Student: The target is the putative mRNA interferase YoeB: MTYRICILDNAQDDLDWLRKNDRTSYVKCFDLVREIMNDPRSGSGKPERLRYFEKEVYSRRVNQKDRLVYTIYESLQEIDISSFRGHYD

The starting nanobody, numbered sequentially, is: EVQLVESGGGVVQPGRSLRLSCAASGFTFSYFQMHWVRQAPGKGLEWIGNINSDGITAYNPSLKSLVTISRDDSTNTLYLQMNSLRAEDTAIYYCARARLYIDVSGPINRIDSWGKGTLVTVSS

Tutor: Every structure and outcome here is computed from a model of the interface, not measured.

Student: The first candidate is R97→Y, in CDR3, where arginine forms a salt bridge with target D9. Does it gain or lose predicted affinity?

Tutor: It loses a great deal, and the model cannot place it reliably. Tyrosine probably fits poorly, and it lacks the charge to pair with D9.

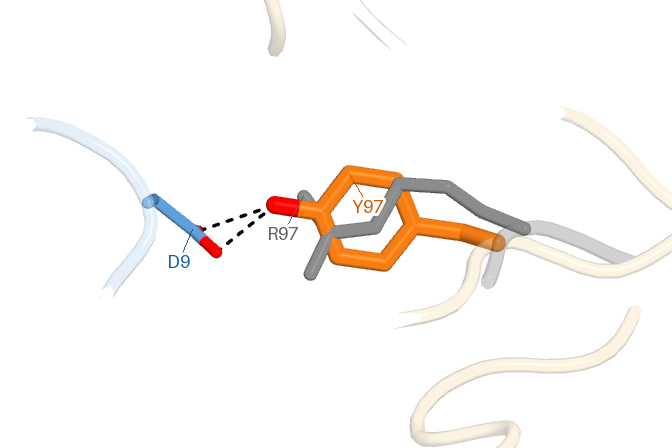
R97→Y near target D9, with the old side chain gray, the new one orange and target residues blue. Here and below, any dashes link polar atoms that lie close in one sampled model; a bond that most other predictions lack is treated as absent in the text.

Student: CDR3's R110 sits near another positive charge, target R4. Is R110→E deleterious to binding?

Tutor: No, it is predicted to be advantageous, and becomes the parent sequence. Glutamate forms a salt bridge with R4, likely turning repulsion into attraction. Binder T28 also gains a hydrogen bond to target D13.

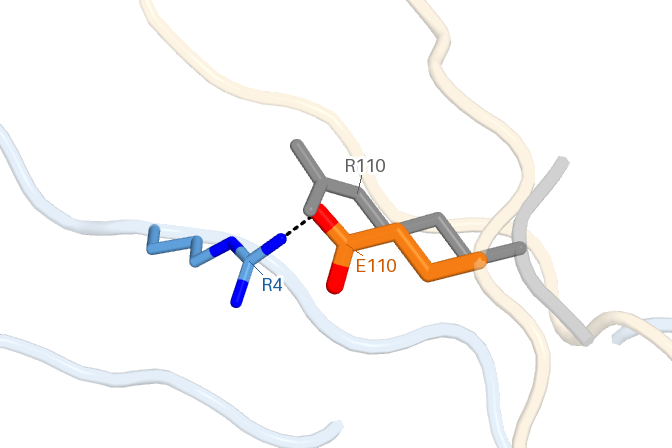
R110→E beside target R4.

Student: F32→Y/V104→S/E110→R changes CDR1's contact with target D9 and Q12, CDR3's with T2, and the R4 bridge. Does it sacrifice binding strength?

Tutor: Yes, predicted strength falls sharply. Y32 keeps only Q12, S104 grazes target T2 and M37, and binder T28's hydrogen bond disappears. Renewed repulsion from R4 probably contributes.

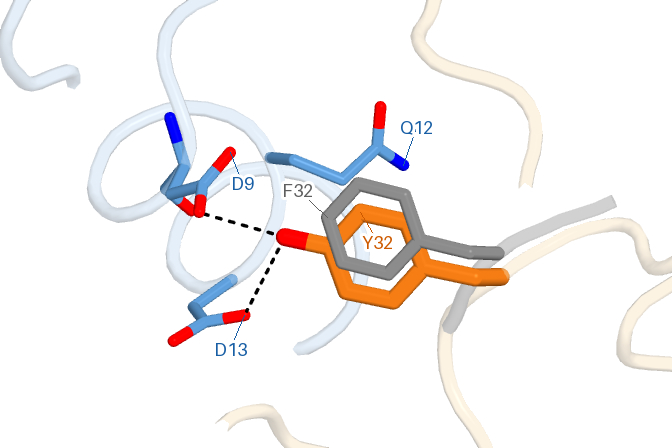
F32→Y with target D9, Q12 and D13.

Student: CDR3's D103 only brushes target R4 and M37. Does D103→R gain or lose affinity?

Tutor: It loses heavily in the prediction, leaving no dependable binding geometry. A positive charge near R4 may be responsible.

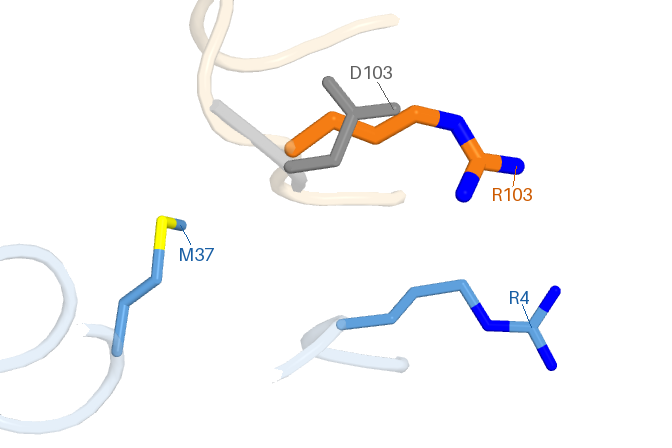
D103→R with target R4 and M37.

Student: CDR1's Y31 rests against target D13 and D16, while CDR2's N52 and A58 make no lasting contact. Is Y31→K/N52→W/A58→D deleterious?

Tutor: Yes, severely so in the model. Its placement is uncertain, and no mutation can be singled out.

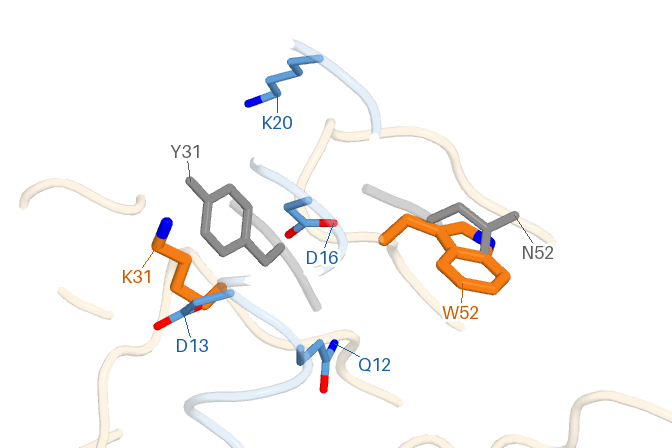
Y31→K and N52→W with target Q12, D13, D16 and K20.

Student: Y31→R/L100→Y/D103→E revisits two positions and alters CDR3's L100, which lies against target I7 and hydrogen-bonds to it, backbone to backbone. Is strength sacrificed?

Tutor: Yes, much predicted strength goes, and no clear arrangement emerges. Tyrosine might crowd the backbone pairing, but the other mutations could matter as much.

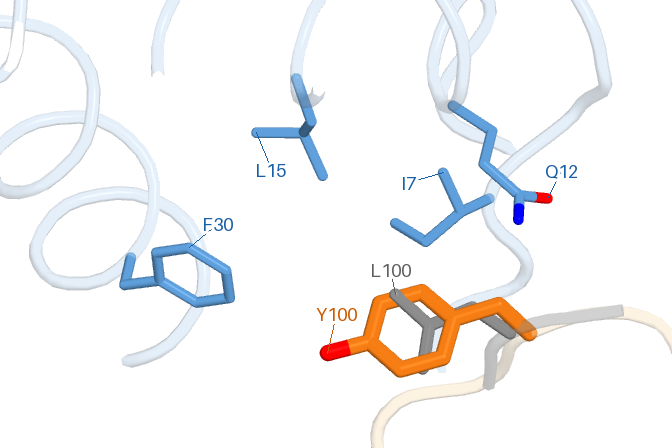
L100→Y with target I7, Q12, L15 and F30.

Student: CDR3's Y101 leans on target R4 and C6. Does Y101→R raise or lower affinity?

Tutor: It lowers predicted affinity greatly. Arginine still touches R4 but loses C6. Repulsion from R4 plausibly helps outweigh a new salt bridge between binder D54 and target R19.

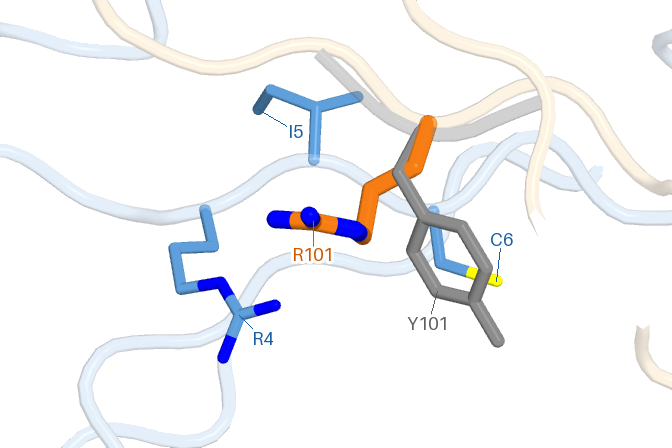
Y101→R with target R4, I5 and C6.

Student: Y31→I/R97→S/V104→W replaces the residues contacting target D13 and D16, D9, and T2, respectively. Is it harmful?

Tutor: Yes, modelled binding is weaker. I31 retains its neighbors and adds target Q12, including a backbone hydrogen bond, while W104 only skims T2 and M37. Binder T28's hydrogen bond goes, as does position 97's salt bridge, a plausible part of the cost.

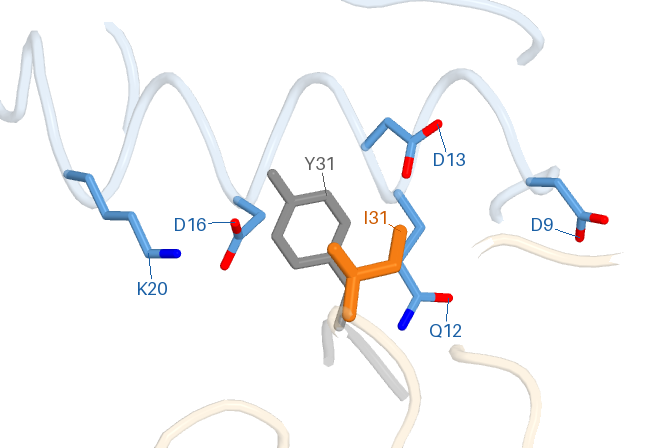
Y31→I with target Q12, D13 and D16.

Student: Does Y31→R/Y101→F/E110→D sacrifice strength? It alters the packing against target D13, D16, R4 and C6, plus the R4 bridge.

Tutor: Yes, the predicted loss is large. Without a trustworthy structure, the contacts cannot say why.

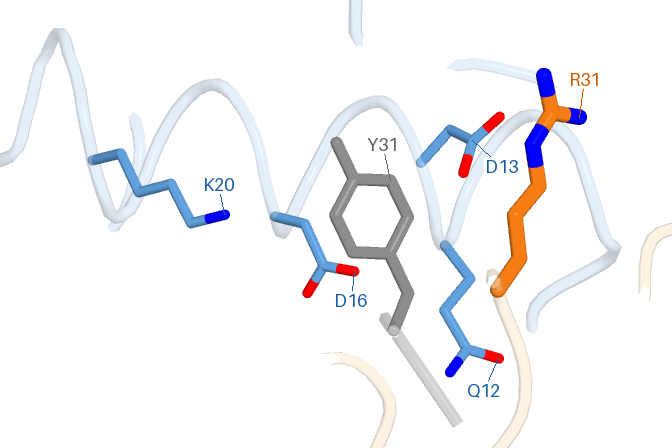
Y31→R with target Q12, D13, D16 and K20.

Student: In F27→W/L100→I/D103→P, the original CDR1 phenylalanine grazes target D9, the leucine pairs with I7, and the aspartate brushes R4 and M37. Is affinity gained or lost?

Tutor: Predicted affinity drops steeply, and the binder finds no convincing position. Proline or the differently branched isoleucine could distort CDR3, though neither is tested alone.

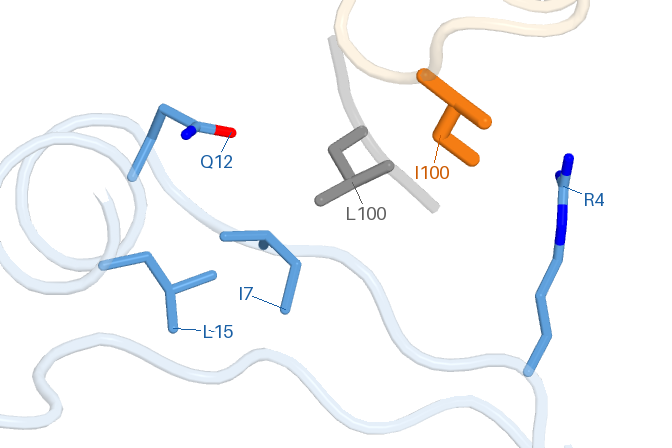
L100→I, overlaid on the earlier design's pose, with target R4, I7, Q12 and L15.

Student: Is Y101→F alone deleterious, at that contact with target R4 and C6?

Tutor: No, it is predicted to be about neutral, and the parent sequence keeps tyrosine. Phenylalanine makes both contacts, suggesting that the ring matters more than the hydroxyl.

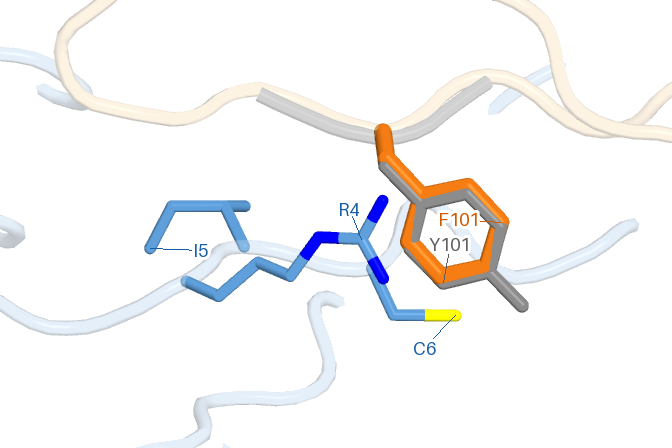
Y101→F with target R4, I5 and C6.

Student: Binder V104 touches target T2, while N52 and CDR3's I108 have no stable partner. Does N52→D/V104→S/I108→T sacrifice strength?

Tutor: No, predicted strength improves, and this becomes the parent sequence. D52 still lacks a partner, S104 skims target T2 and M37, and T108 just reaches R4. Such faint contacts do not explain the gain.

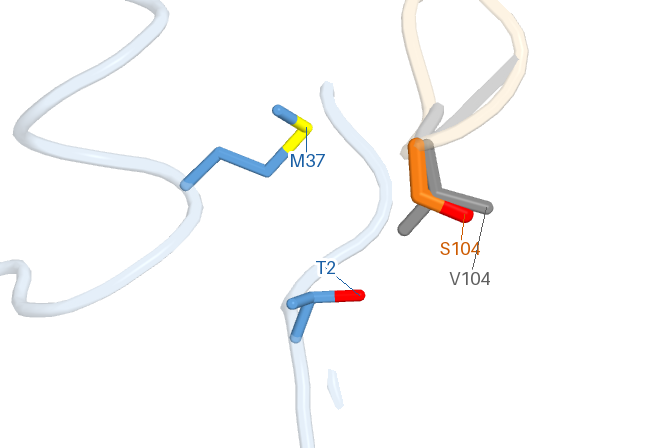
V104→S with target T2 and M37.

Student: S104→V puts valine back where serine skims target T2 and M37. Does it gain or lose affinity?

Tutor: Neither; computed affinity is roughly conserved, and serine stays. Valine regains its packing against T2 without evident benefit, so the preceding gain probably comes from N52→D, I108→T or both.

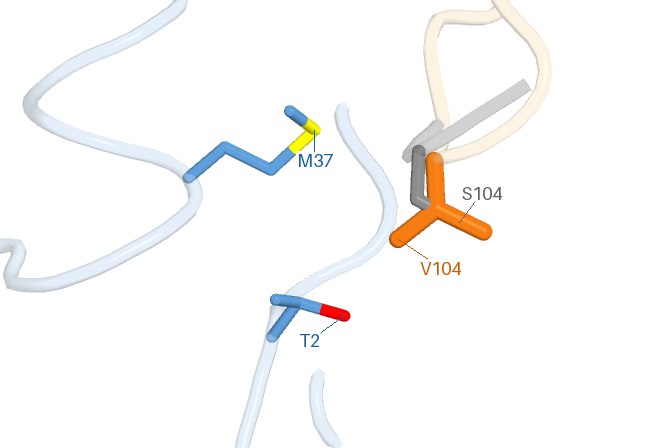
S104→V with target T2 and M37.

Student: Is Y31→W, enlarging the ring against target D13 and D16, deleterious?

Tutor: Yes, strongly, according to the prediction. Tryptophan touches the same residues, so the contacts leave the loss unexplained.

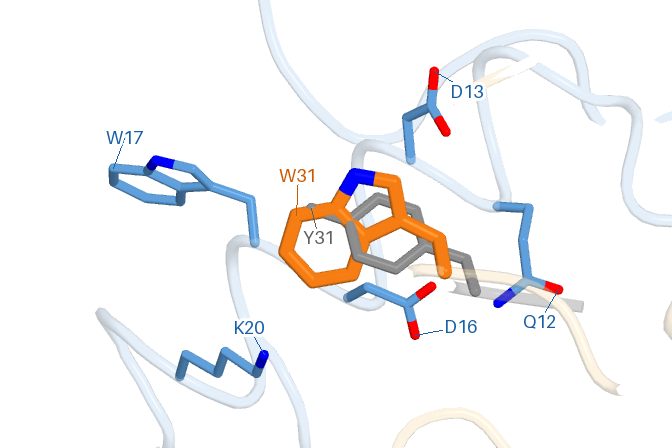
Y31→W with target D13, D16 and W17.

Student: CDR1's S30 has no consistent contact with the target. Does S30→Q cost binding strength?

Tutor: No, expected strength rises, giving a new parent sequence. Glutamine lightly touches target K20. Its longer reach may help, though that is thin evidence.

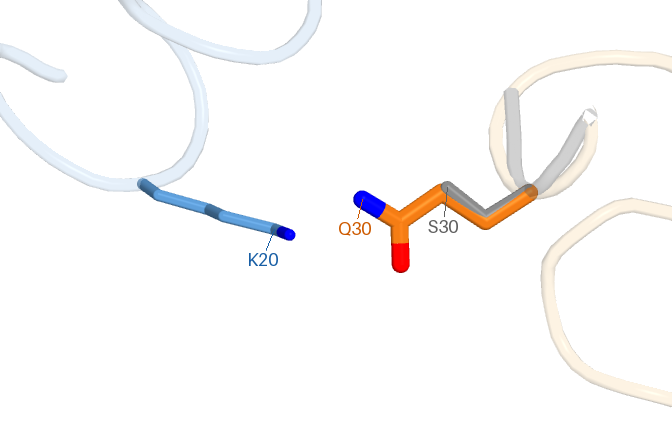
S30→Q near target K20.

Student: L100→Y/Y101→E/I102→W changes the stretch along target R4 to I7. Binder I102 pairs its backbone with target I5 and nestles among I5, I7, F30 and V33. Does affinity rise or fall?

Tutor: It is predicted to fall drastically, with no well-defined complex. Larger rings may disrupt the backbone pairing, but the mutations' effects cannot be separated.

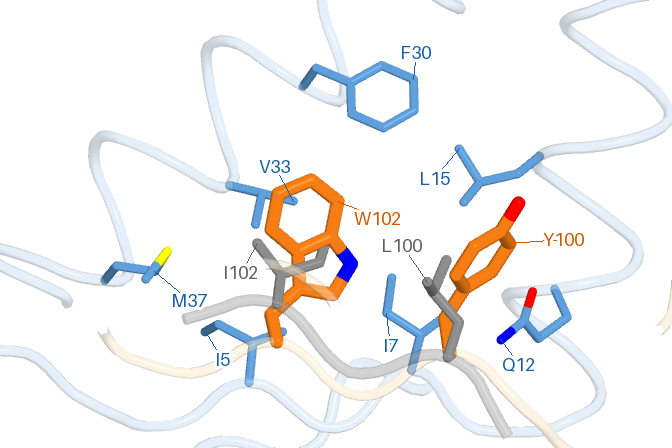
I102→W and L100→Y with target I5, I7, L15, F30 and V33.

Student: Is I102→K, among those same target residues, deleterious?

Tutor: Yes, modelled binding is far weaker, and the binder's position is unresolved. Burying a charge among hydrophobic side chains is probably costly.

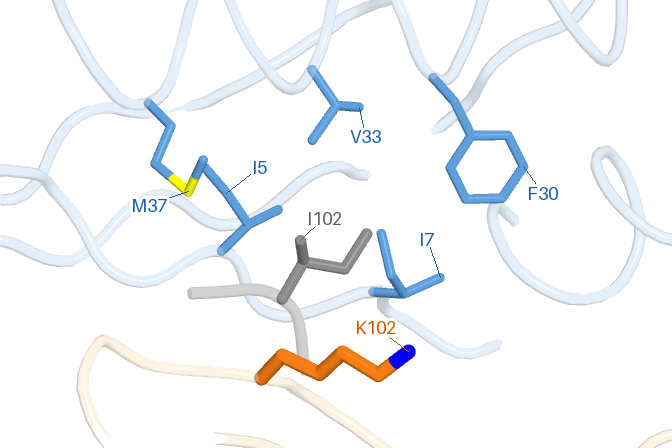
I102→K, overlaid on the earlier design's pose, with target I5, I7, F30 and V33.

Student: Which candidate ranks best overall?

Tutor: The one carrying S30→Q/N52→D/V104→S/I108→T/R110→E, predicted to bind far better than the start, with a confidently modelled interface: EVQLVESGGGVVQPGRSLRLSCAASGFTFQYFQMHWVRQAPGKGLEWIGNIDSDGITAYNPSLKSLVTISRDDSTNTLYLQMNSLRAEDTAIYYCARARLYIDSSGPTNEIDSWGKGTLVTVSS

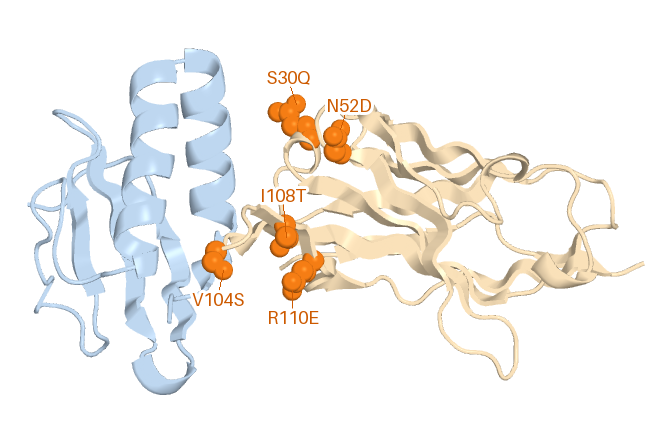
The final complex, with the target pale blue, the binder pale orange and side chains differing from the start as orange spheres.

Student: What does this target want from a binder?

Tutor: The predictions favor a CDR3 that pairs its backbone with target I5 and I7, with hydrophobic L100 and I102 flanking tyrosine or phenylalanine at 101. They also favor complementary charges: binder R97 and R99 at target D9, and binder E110 at target R4. In CDR1, T28, Y31 and F32 cover the target helix from D9 to D16, and glutamine is preferred to serine at 30. Binder position 104 accepts serine or valine.

They disfavor arginine near target R4, whether at binder position 101, 103 or 110, as well as lysine at 102, tryptophan at 31 and giving up R97's salt bridge.